Editing a nanobody against a Sphingomonas winged helix-turn-helix domain-containing protein

Target sequence: MTLGDLRIDPVERRVEREGRAIALLPREYALLLHLARSAGRSIAREELLAAVWGLRFDPGTNVVEVHVSRLRAKLDRGFAAPMLVTDKGRGYRLIARADPQP

Starting nanobody (VHH): QVQLVESGGGLVQVGGSLRLSCVVSGSVSGILSMGWYRQAPGKRREMVADIDKDGSLLYAGSVKGRFTISRDNAKKTSYLQMNNVKPEDTGVYYCRLLADQDYWGQGTQVTVSS

In silico complex, binder last:
């Protein structure tokens, strides 16, 4: 699967951005994969709880926010084009855009 | 409303020094890193330096040993000390705050002249 500069190998569970390996823990990988399958669409916190954690109720914890934070740190740090977007009040979105134009 | 304001850009002679500052105003949660990126005319924006919440440092290979990133958490400020500048360091320098969202400043011009 390719999404802009991001490559996801589902067989090896390997992720690369601009040819650089991005080491993800299993839950972080599952989060990335779910966002990538719906790229460009804002995915609500409740959907992520169900899809990534199998939870159909609010656990009263910050589990989604913590994993989004960890994923953002690994995916976007050091790269000029952000891919992980927070849509305040709606959810999270993975964008497939190339680098920002000058 | 989060704003990043760069300062310290300008004209500098080859081999000279310049210090850039970036002040964050407003409330920010979940700070992951602060960094400096640059864009030369006709080129893509590239990372120059980054410092994460734990103090881990990243530098572009082209600036290692010449540039130093630092921060003052009390002042919500990051600094880029640019030493021994070269013509290829010319460009617009952008402050970045990676946090609950991705925040960018407006940029400050650095021009290296001979």
């Amino acid at each position: 699967m390719t999404l802009g500069d991001l490559r996801i190998d589902p067989v090896e569970r390997r992720v690369e951005r601009e040819g650089r390996a991005i080491a993800l823990l299993p839950r972080e990988y599952a989060l990335l994969l779910h966002l990538a399958r719906s790229a460009g669409r804002s995915i609500a916190r409740e959907e992520l709880l169900a899809a990534v954690w199998g939870l159909r109720f609010d656990p009263g914890t910050n589990v989604v926010e913590v994993h989004v934070s960890r994923l953002r740190a690994k995916l976007d740090r050091g790269f000029a084009a952000p891919m992980l977007v927070t849509d305040k009040g709606r959810g999270y979105r993975l964008i497939a855009r190339a680098d920002p134009q000058p | 409303q989060v704003q990043l304001v760069e300062s310290g850009g300008g004209l500098v002679q080859v081999g000279g020094s310049l210090r850039l500052s970036c002040v964050v105003s407003g409330s920010v949660s979940g700070i992951l890193s602060m960094g400096w990126y640059r864009q030369a005319p006709g080129k893509r924006r590239e990372m120059v330096a980054d410092i994460d919440k734990d103090g881990s440092l990243l530098y572009a290979g082209s600036v290692k040993g010449r540039f130093t990133i630092s921060r003052d958490n009390a002042k919500k400020t990051s600094y880029l000390q640019m030493n021994n500048v070269k013509p290829e360091d010319t460009g617009v320098y952008y402050c970045r705050l990676l946090a609950d969202q991705d925040y960018w400043g407006q940029g400050t011009q650095v021009t290296v002249s001979s």

The site on this winged helix-turn-helix protein ran from a helix bearing Arg72, Ala73 and Asp76, through a loop spanning Arg77 to Pro82, to Thr86 on a strand. The nanobody surrounded target Arg77 with Ser33 from CDR1 and Asp50, Asp52, Ser56 and Leu58 from CDR2. Its framework lay against target Gly78 and Ala80, while CDR3 reached helix, loop and strand.

All structures and outcomes here were computed, and no affinity was measured. Numbering runs sequentially along each chain rather than by an antibody scheme, and residues are the nanobody's unless assigned to the target. Each step was made on the baseline, the best design up to that point.

The first step paired p.Ser33Ala with p.Leu58Phe, and the model output was greatly impaired binding. Both original side chains had rested against target Arg77, and the variant could not be placed reliably. Losing a hydroxyl or adding a rigid ring may have disturbed the arginine's surroundings.

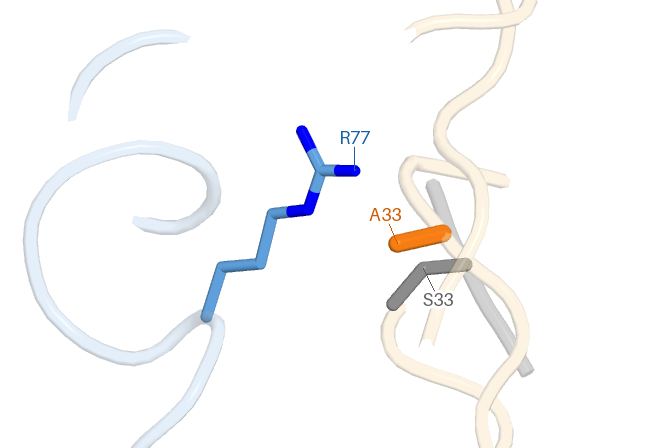
The p.Ser33Ala edit beside target Arg77, with the old side chain gray, the new one orange and the target blue. Here and below, any dashes link polar atoms that lie close in one sampled model; some don't hold up in repeat predictions, and the text doesn't count them.

Once p.Ser33Leu and p.Leu58Ile were in the sequence, predicted affinity was far lower. No convincing complex emerged. Leucine is much larger than serine and isoleucine branches close to the backbone, so either could have crowded target Arg77.

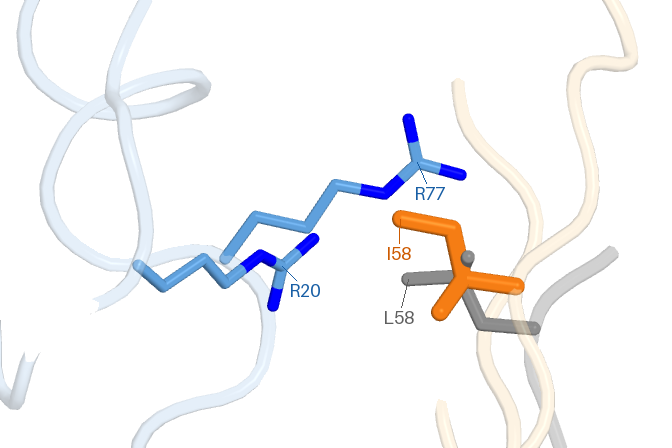
The p.Leu58Ile edit with target Arg20 and Arg77.

When p.Arg96Tyr and p.Asp102Thr were introduced in CDR3, the modelled complex was far weaker, and its geometry uncertain. Arg96 had hydrogen-bonded to the backbone of target Asp76 and Phe79, while Asp102 lay against target Pro82. Arginine can donate to several carbonyls at once, a role tyrosine probably could not fill, though the edits were not separated.

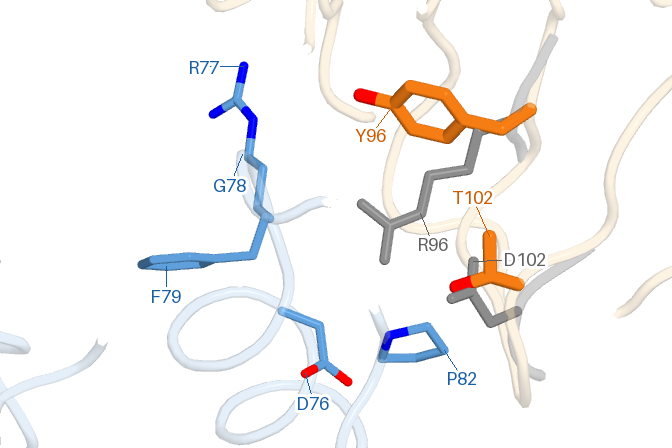
The p.Arg96Tyr and p.Asp102Thr edits with target Asp76 through Phe79 and Pro82.

For p.Asp52Gly with p.Leu57Tyr in CDR2, the model gave essentially unaltered binding, and the baseline stayed. Glycine gave up the salt bridge and packing with target Arg77, which position 57 only grazed before and after. Ser56 gained a hydrogen bond to that arginine, perhaps offsetting the loss.

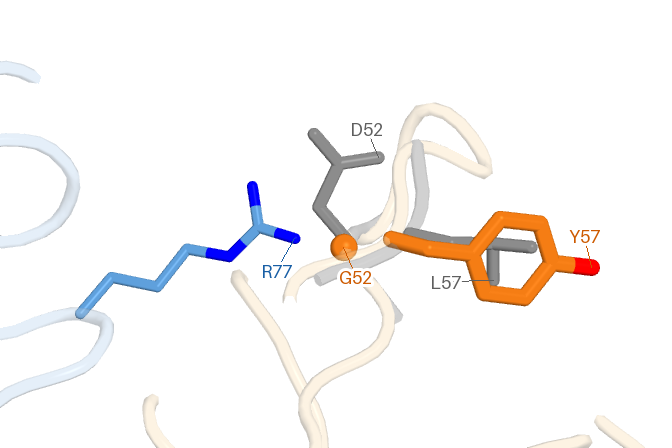
The p.Asp52Gly and p.Leu57Tyr edits with target Arg77.

With p.Leu58Gln and p.Gln101Tyr in place, predicted affinity was higher, and both edits entered the baseline. Gln58 still lay along target Arg77, now offering a polar end near its charge. In CDR3, Gln101 had only brushed target Arg72, Thr86 and Lys88, whereas Tyr101 settled against the latter two. A broad ring plausibly covered that surface better, but either edit could have supplied the gain.

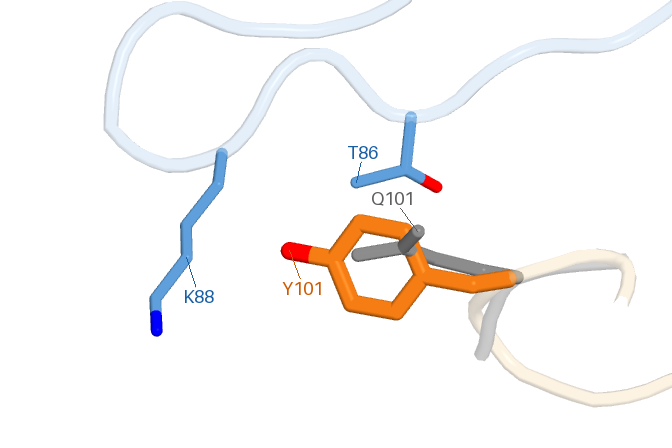
The p.Gln101Tyr edit with target Thr86 and Lys88.

Introducing p.Asp50Arg and p.Ile51Val made the predicted complex much weaker, with no dependable binding mode. Asp50 had formed a salt bridge with target Arg77, which Ile51 hardly reached. Putting a positive charge where the arginine's counter-ion had been seemed the likelier cause.

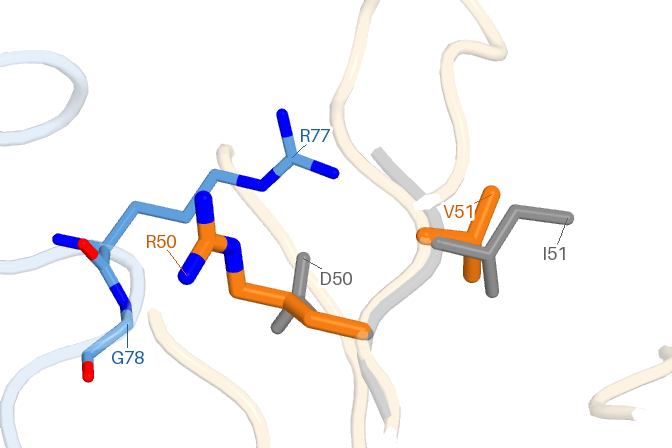
The p.Asp50Arg and p.Ile51Val edits, overlaid on the earlier design's pose, with target Arg77 and Gly78.

For p.Gln58Leu with p.Asp102Ala, the model returned greatly impaired binding. Leu58 still met target Arg77 and Ala102 still met target Pro82, but Tyr101 lost its packing against target Thr86 and Lys88. The small alanine may have let CDR3 shift, or the amide at 58 may have mattered more than its contacts suggested.

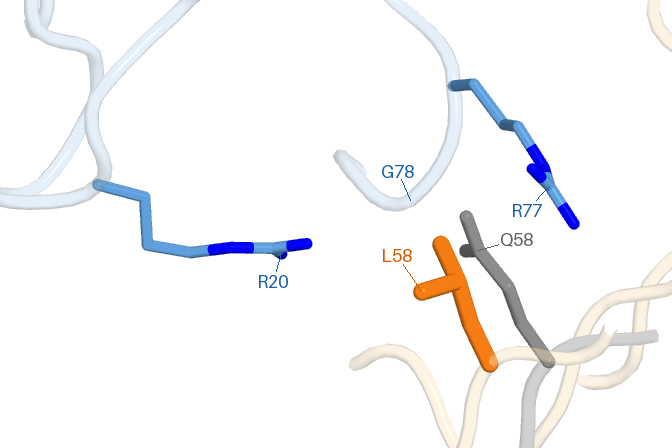
The p.Gln58Leu edit with target Arg20, Arg77 and Gly78.

Once p.Leu32Phe and p.Asp52Val were made, predicted affinity fell steeply. Leu32 in CDR1 had sat on the target helix at Arg72 and Ala73, and Asp52 had paired with target Arg77. The variant had no trustworthy placement. Since glycine at 52 had been tolerated, I suspected the branched valine or bulky phenylalanine more than the lost charge.

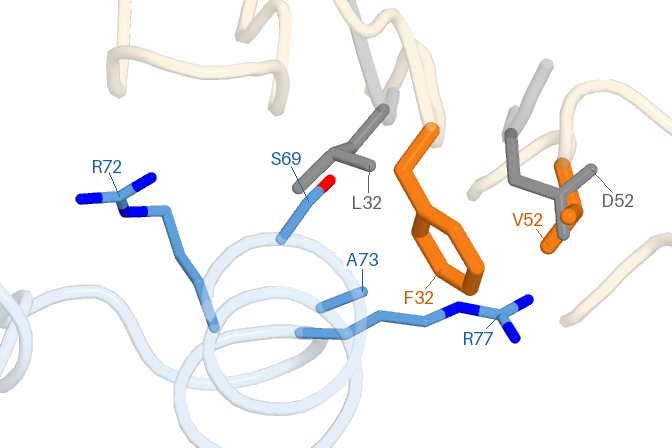
The p.Leu32Phe and p.Asp52Val edits with target Ser69, Arg72, Ala73 and Arg77.

When p.Ser33Asp and p.Leu98Gln were introduced, the computed complex was far weaker and its arrangement unresolved. Ser33 had touched target Arg77, and Leu98 in CDR3 had nestled among target Arg72, Asp76 and Arg77. Those charged residues have nonpolar stems, which may suit leucine better than an amide, although this step could not apportion the blame.

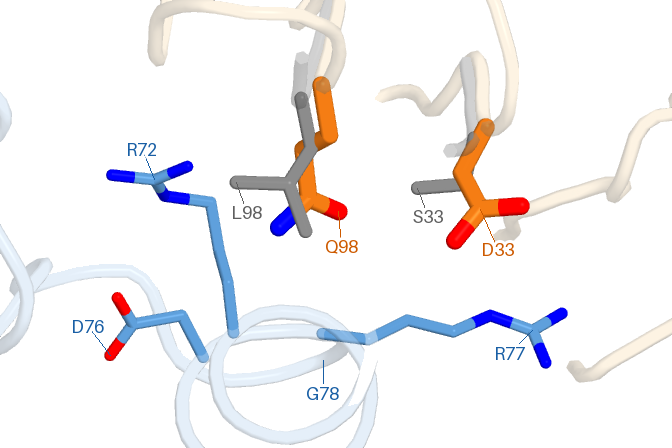
The p.Leu98Gln and p.Ser33Asp edits, overlaid on the earlier design's pose, with target Arg72, Asp76, Arg77 and Gly78.

The model output for p.Ser33Asp with p.Tyr101Glu was severely impaired binding, with no reliable structure to inspect. Glutamate removed the ring that had covered target Thr86 and Lys88, while aspartate replaced the serine beside target Arg77. Placing acids near basic target residues was evidently not enough.

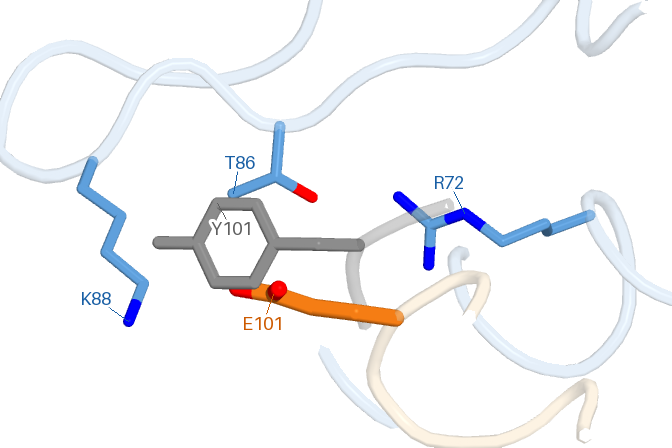
The p.Tyr101Glu edit with target Arg72, Thr86 and Lys88.

With p.Ser33Asn and p.Ser56Gln in the sequence, predicted affinity was lower. Gln56 kept the backbone hydrogen bond to target Arg77, but Asn33 lost the serine's packing and only skimmed target Ala73 and Arg77. Leu32 moved from target Arg72 to Ser69, Leu98 traded target Asp76 for Ala73, and Ala99 gained a backbone hydrogen bond to target Ser69. Asp52 also stopped packing against target Arg77, suggesting that the nanobody had slipped along the helix.

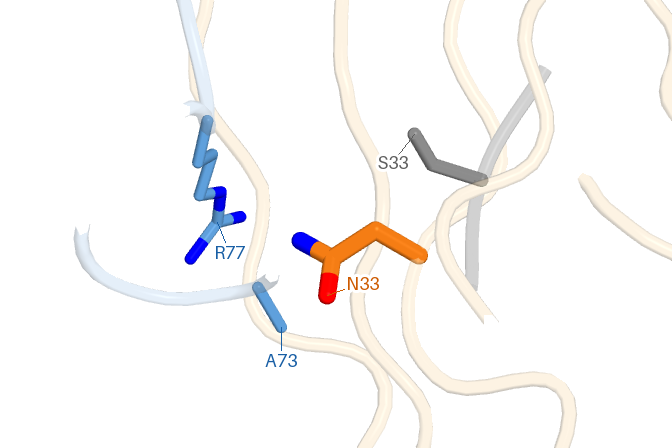
The p.Ser33Asn edit with target Ala73 and Arg77.

Introducing p.Asp52Leu, p.Asp100Pro and p.Tyr101Phe left the modelled complex much weaker and poorly defined. Leucine could not replace the salt bridge to target Arg77, and phenylalanine dropped the hydroxyl from the ring beside target Thr86 and Lys88. Asp100 had made backbone hydrogen bonds with target Arg72 and Thr86, so proline, rigid and lacking an amide hydrogen, was a natural suspect among the three.

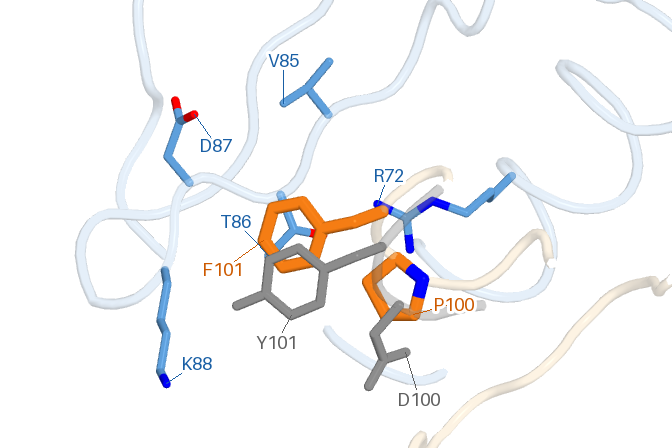
The p.Asp100Pro and p.Tyr101Phe edits, overlaid on the earlier design's pose, with target Arg72 and Val85 through Lys88.

For p.Ser56Arg, p.Leu98Ser and p.Asp102Phe together, the model gave greatly impaired binding and no credible docking. The edits put a positive charge beside target Arg77, shrank the leucine lying on the target helix, and brought a large ring to target Pro82. Any of these could have been responsible.

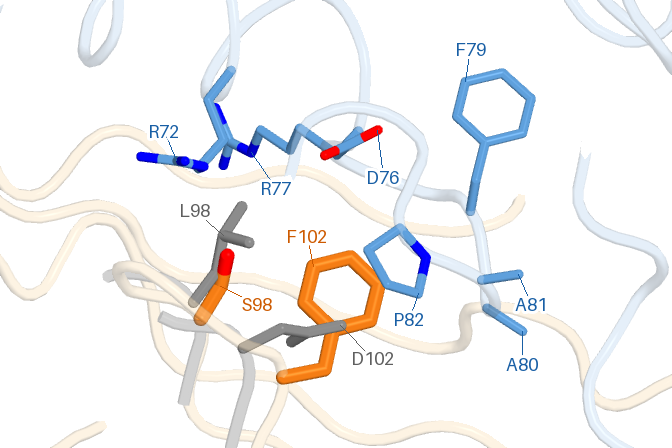
The p.Asp102Phe and p.Leu98Ser edits with target Arg72, Asp76, Arg77 and Phe79 through Pro82.

Once p.Ser33Val and p.Asp102Ile were in place, predicted affinity was far lower. Val33 stayed against target Arg77, and Ile102 reached target Arg72 as well as Pro82. Framework Tyr37 gained target Phe79, but Leu32 again exchanged target Arg72 for Ser69, and Leu98 lost target Asp76. The resemblance to the Asn33 variant hinted that position 33 had displaced the helix contacts.

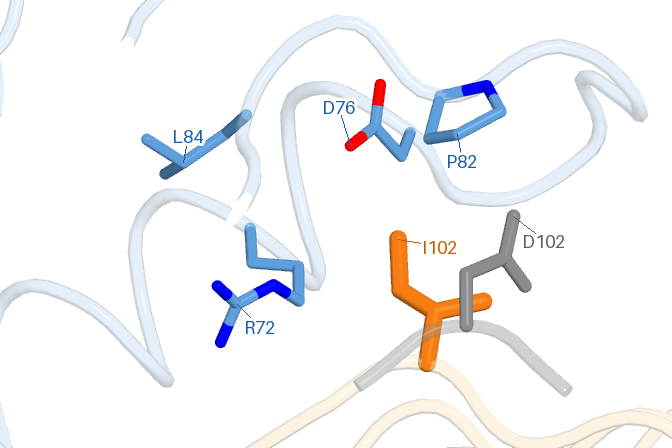
The p.Asp102Ile edit with target Arg72, Asp76, Pro82 and Leu84.

When p.Gly30Asn, p.Asp100Glu and p.Asp102Leu were introduced, the predicted complex was tighter, and all three joined the baseline. Position 30 in CDR1 had no lasting target contact before or after. The longer Glu100 kept the backbone hydrogen bonds and added packing against target Thr86, while Leu102 gave target Pro82 a nonpolar partner in place of an acid. Tyr37 gained target Phe79, though Arg45 left target Ala80 and Tyr101 left target Lys88. A better CDR3 fit was plausible, but no edit was isolated.

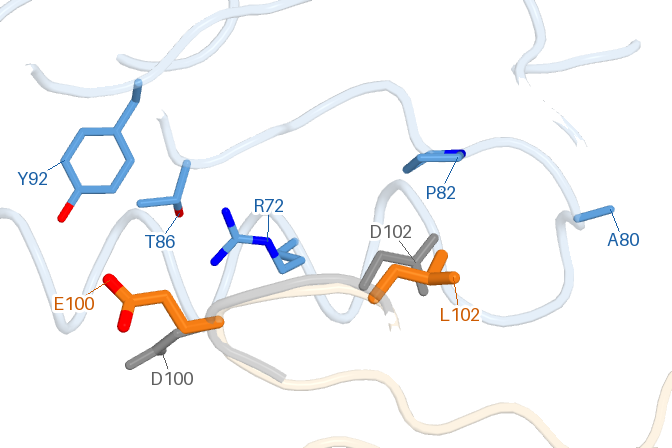
The p.Asp100Glu and p.Asp102Leu edits with target Arg72, Ala80, Pro82, Thr86 and Tyr92.

The model output for p.Ser33Asp with p.Met34Glu in CDR1 was improved binding, and both were carried forward. Asp33 only grazed target Arg77, where serine had packed, and position 34 made no persistent target contact in either form. Arg45 regained target Ala80, while Leu98 lost target Arg77. These contacts did not explain the gain, though extra negative charge near a basic site may have helped. Asp33 had appeared in two much poorer variants, so its partner edits or the changed baseline probably made the difference.

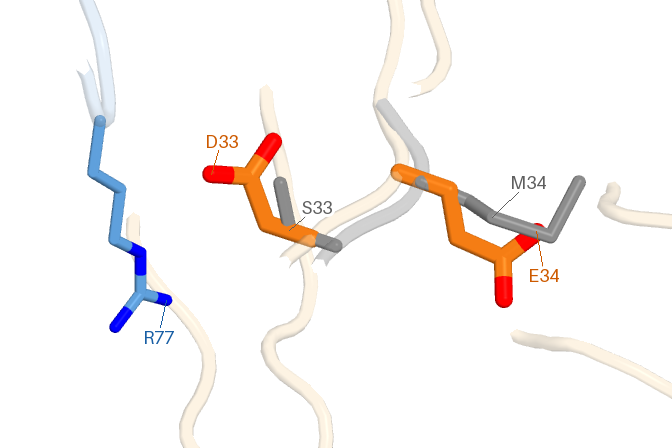
The p.Ser33Asp and p.Met34Glu edits with target Arg77.

With p.Gln58Leu, p.Glu100Asp and p.Leu102Ser in the sequence, predicted affinity was far lower. Leu58 still lay along target Arg77. Asp100 formed a salt bridge with target Arg72 but lost the backbone hydrogen bonds and the packing at target Thr86, and Ser102 scarcely reached target Pro82. The new ion pair apparently could not make up for a looser CDR3 and the change at 58.

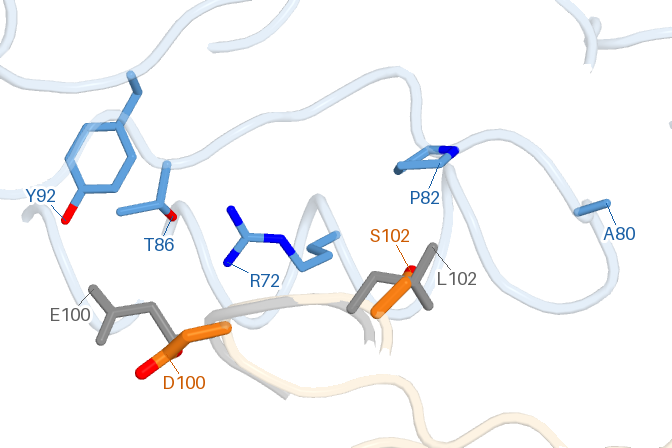
The p.Glu100Asp and p.Leu102Ser edits with target Arg72, Ala80, Pro82, Thr86 and Tyr92.

The best design overall carried p.Gly30Asn, p.Ser33Asp, p.Met34Glu, p.Leu58Gln, p.Asp100Glu, p.Gln101Tyr and p.Asp102Leu. Its predicted binding was far better than the starting nanobody's, and its confidently modelled interface also included a salt bridge from framework Arg44 to target Glu18.

Final nanobody: QVQLVESGGGLVQVGGSLRLSCVVSGSVSNILDEGWYRQAPGKRREMVADIDKDGSLQYAGSVKGRFTISRDNAKKTSYLQMNNVKPEDTGVYYCRLLAEYLYWGQGTQVTVSS

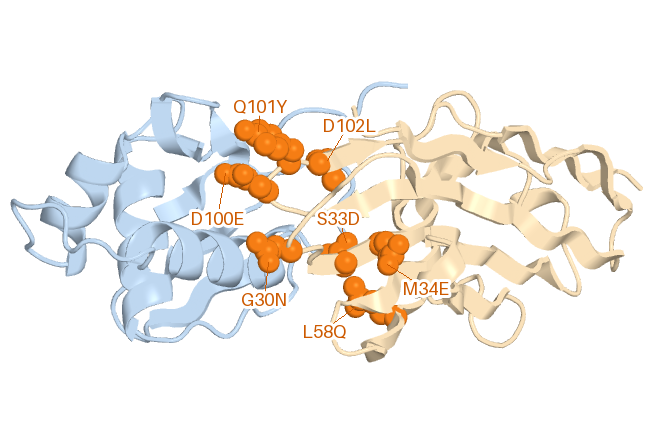
The whole final complex, with the target pale blue, the nanobody pale orange and the side chains that differ from the start as orange spheres.

The predictions favored an acidic, polar cradle for target Arg77, with salt bridges from Asp50 and Asp52, a backbone hydrogen bond at Ser56, and glutamine rather than leucine at 58. Asp52 appeared dispensable in one pairing, and aspartate at 33 was favored only alongside Glu34. On the target helix the preferred designs kept leucines at 32 and 98. Along the target loop they kept Arg96 and Tyr37 bonded to the backbone, with Arg45, Met47 and Trp104 packed nearby. In CDR3 they placed glutamate at 100 and tyrosine at 101 against target Thr86, and leucine at 102 against target Pro82.

The predictions disfavored variants with added positive charge near target Arg77, nonpolar replacements at 33 or 52, polar residues at 98, loss of Arg96, proline at 100 or an acid at 101. Every step combined edits, so each of these single-position preferences remains an inference.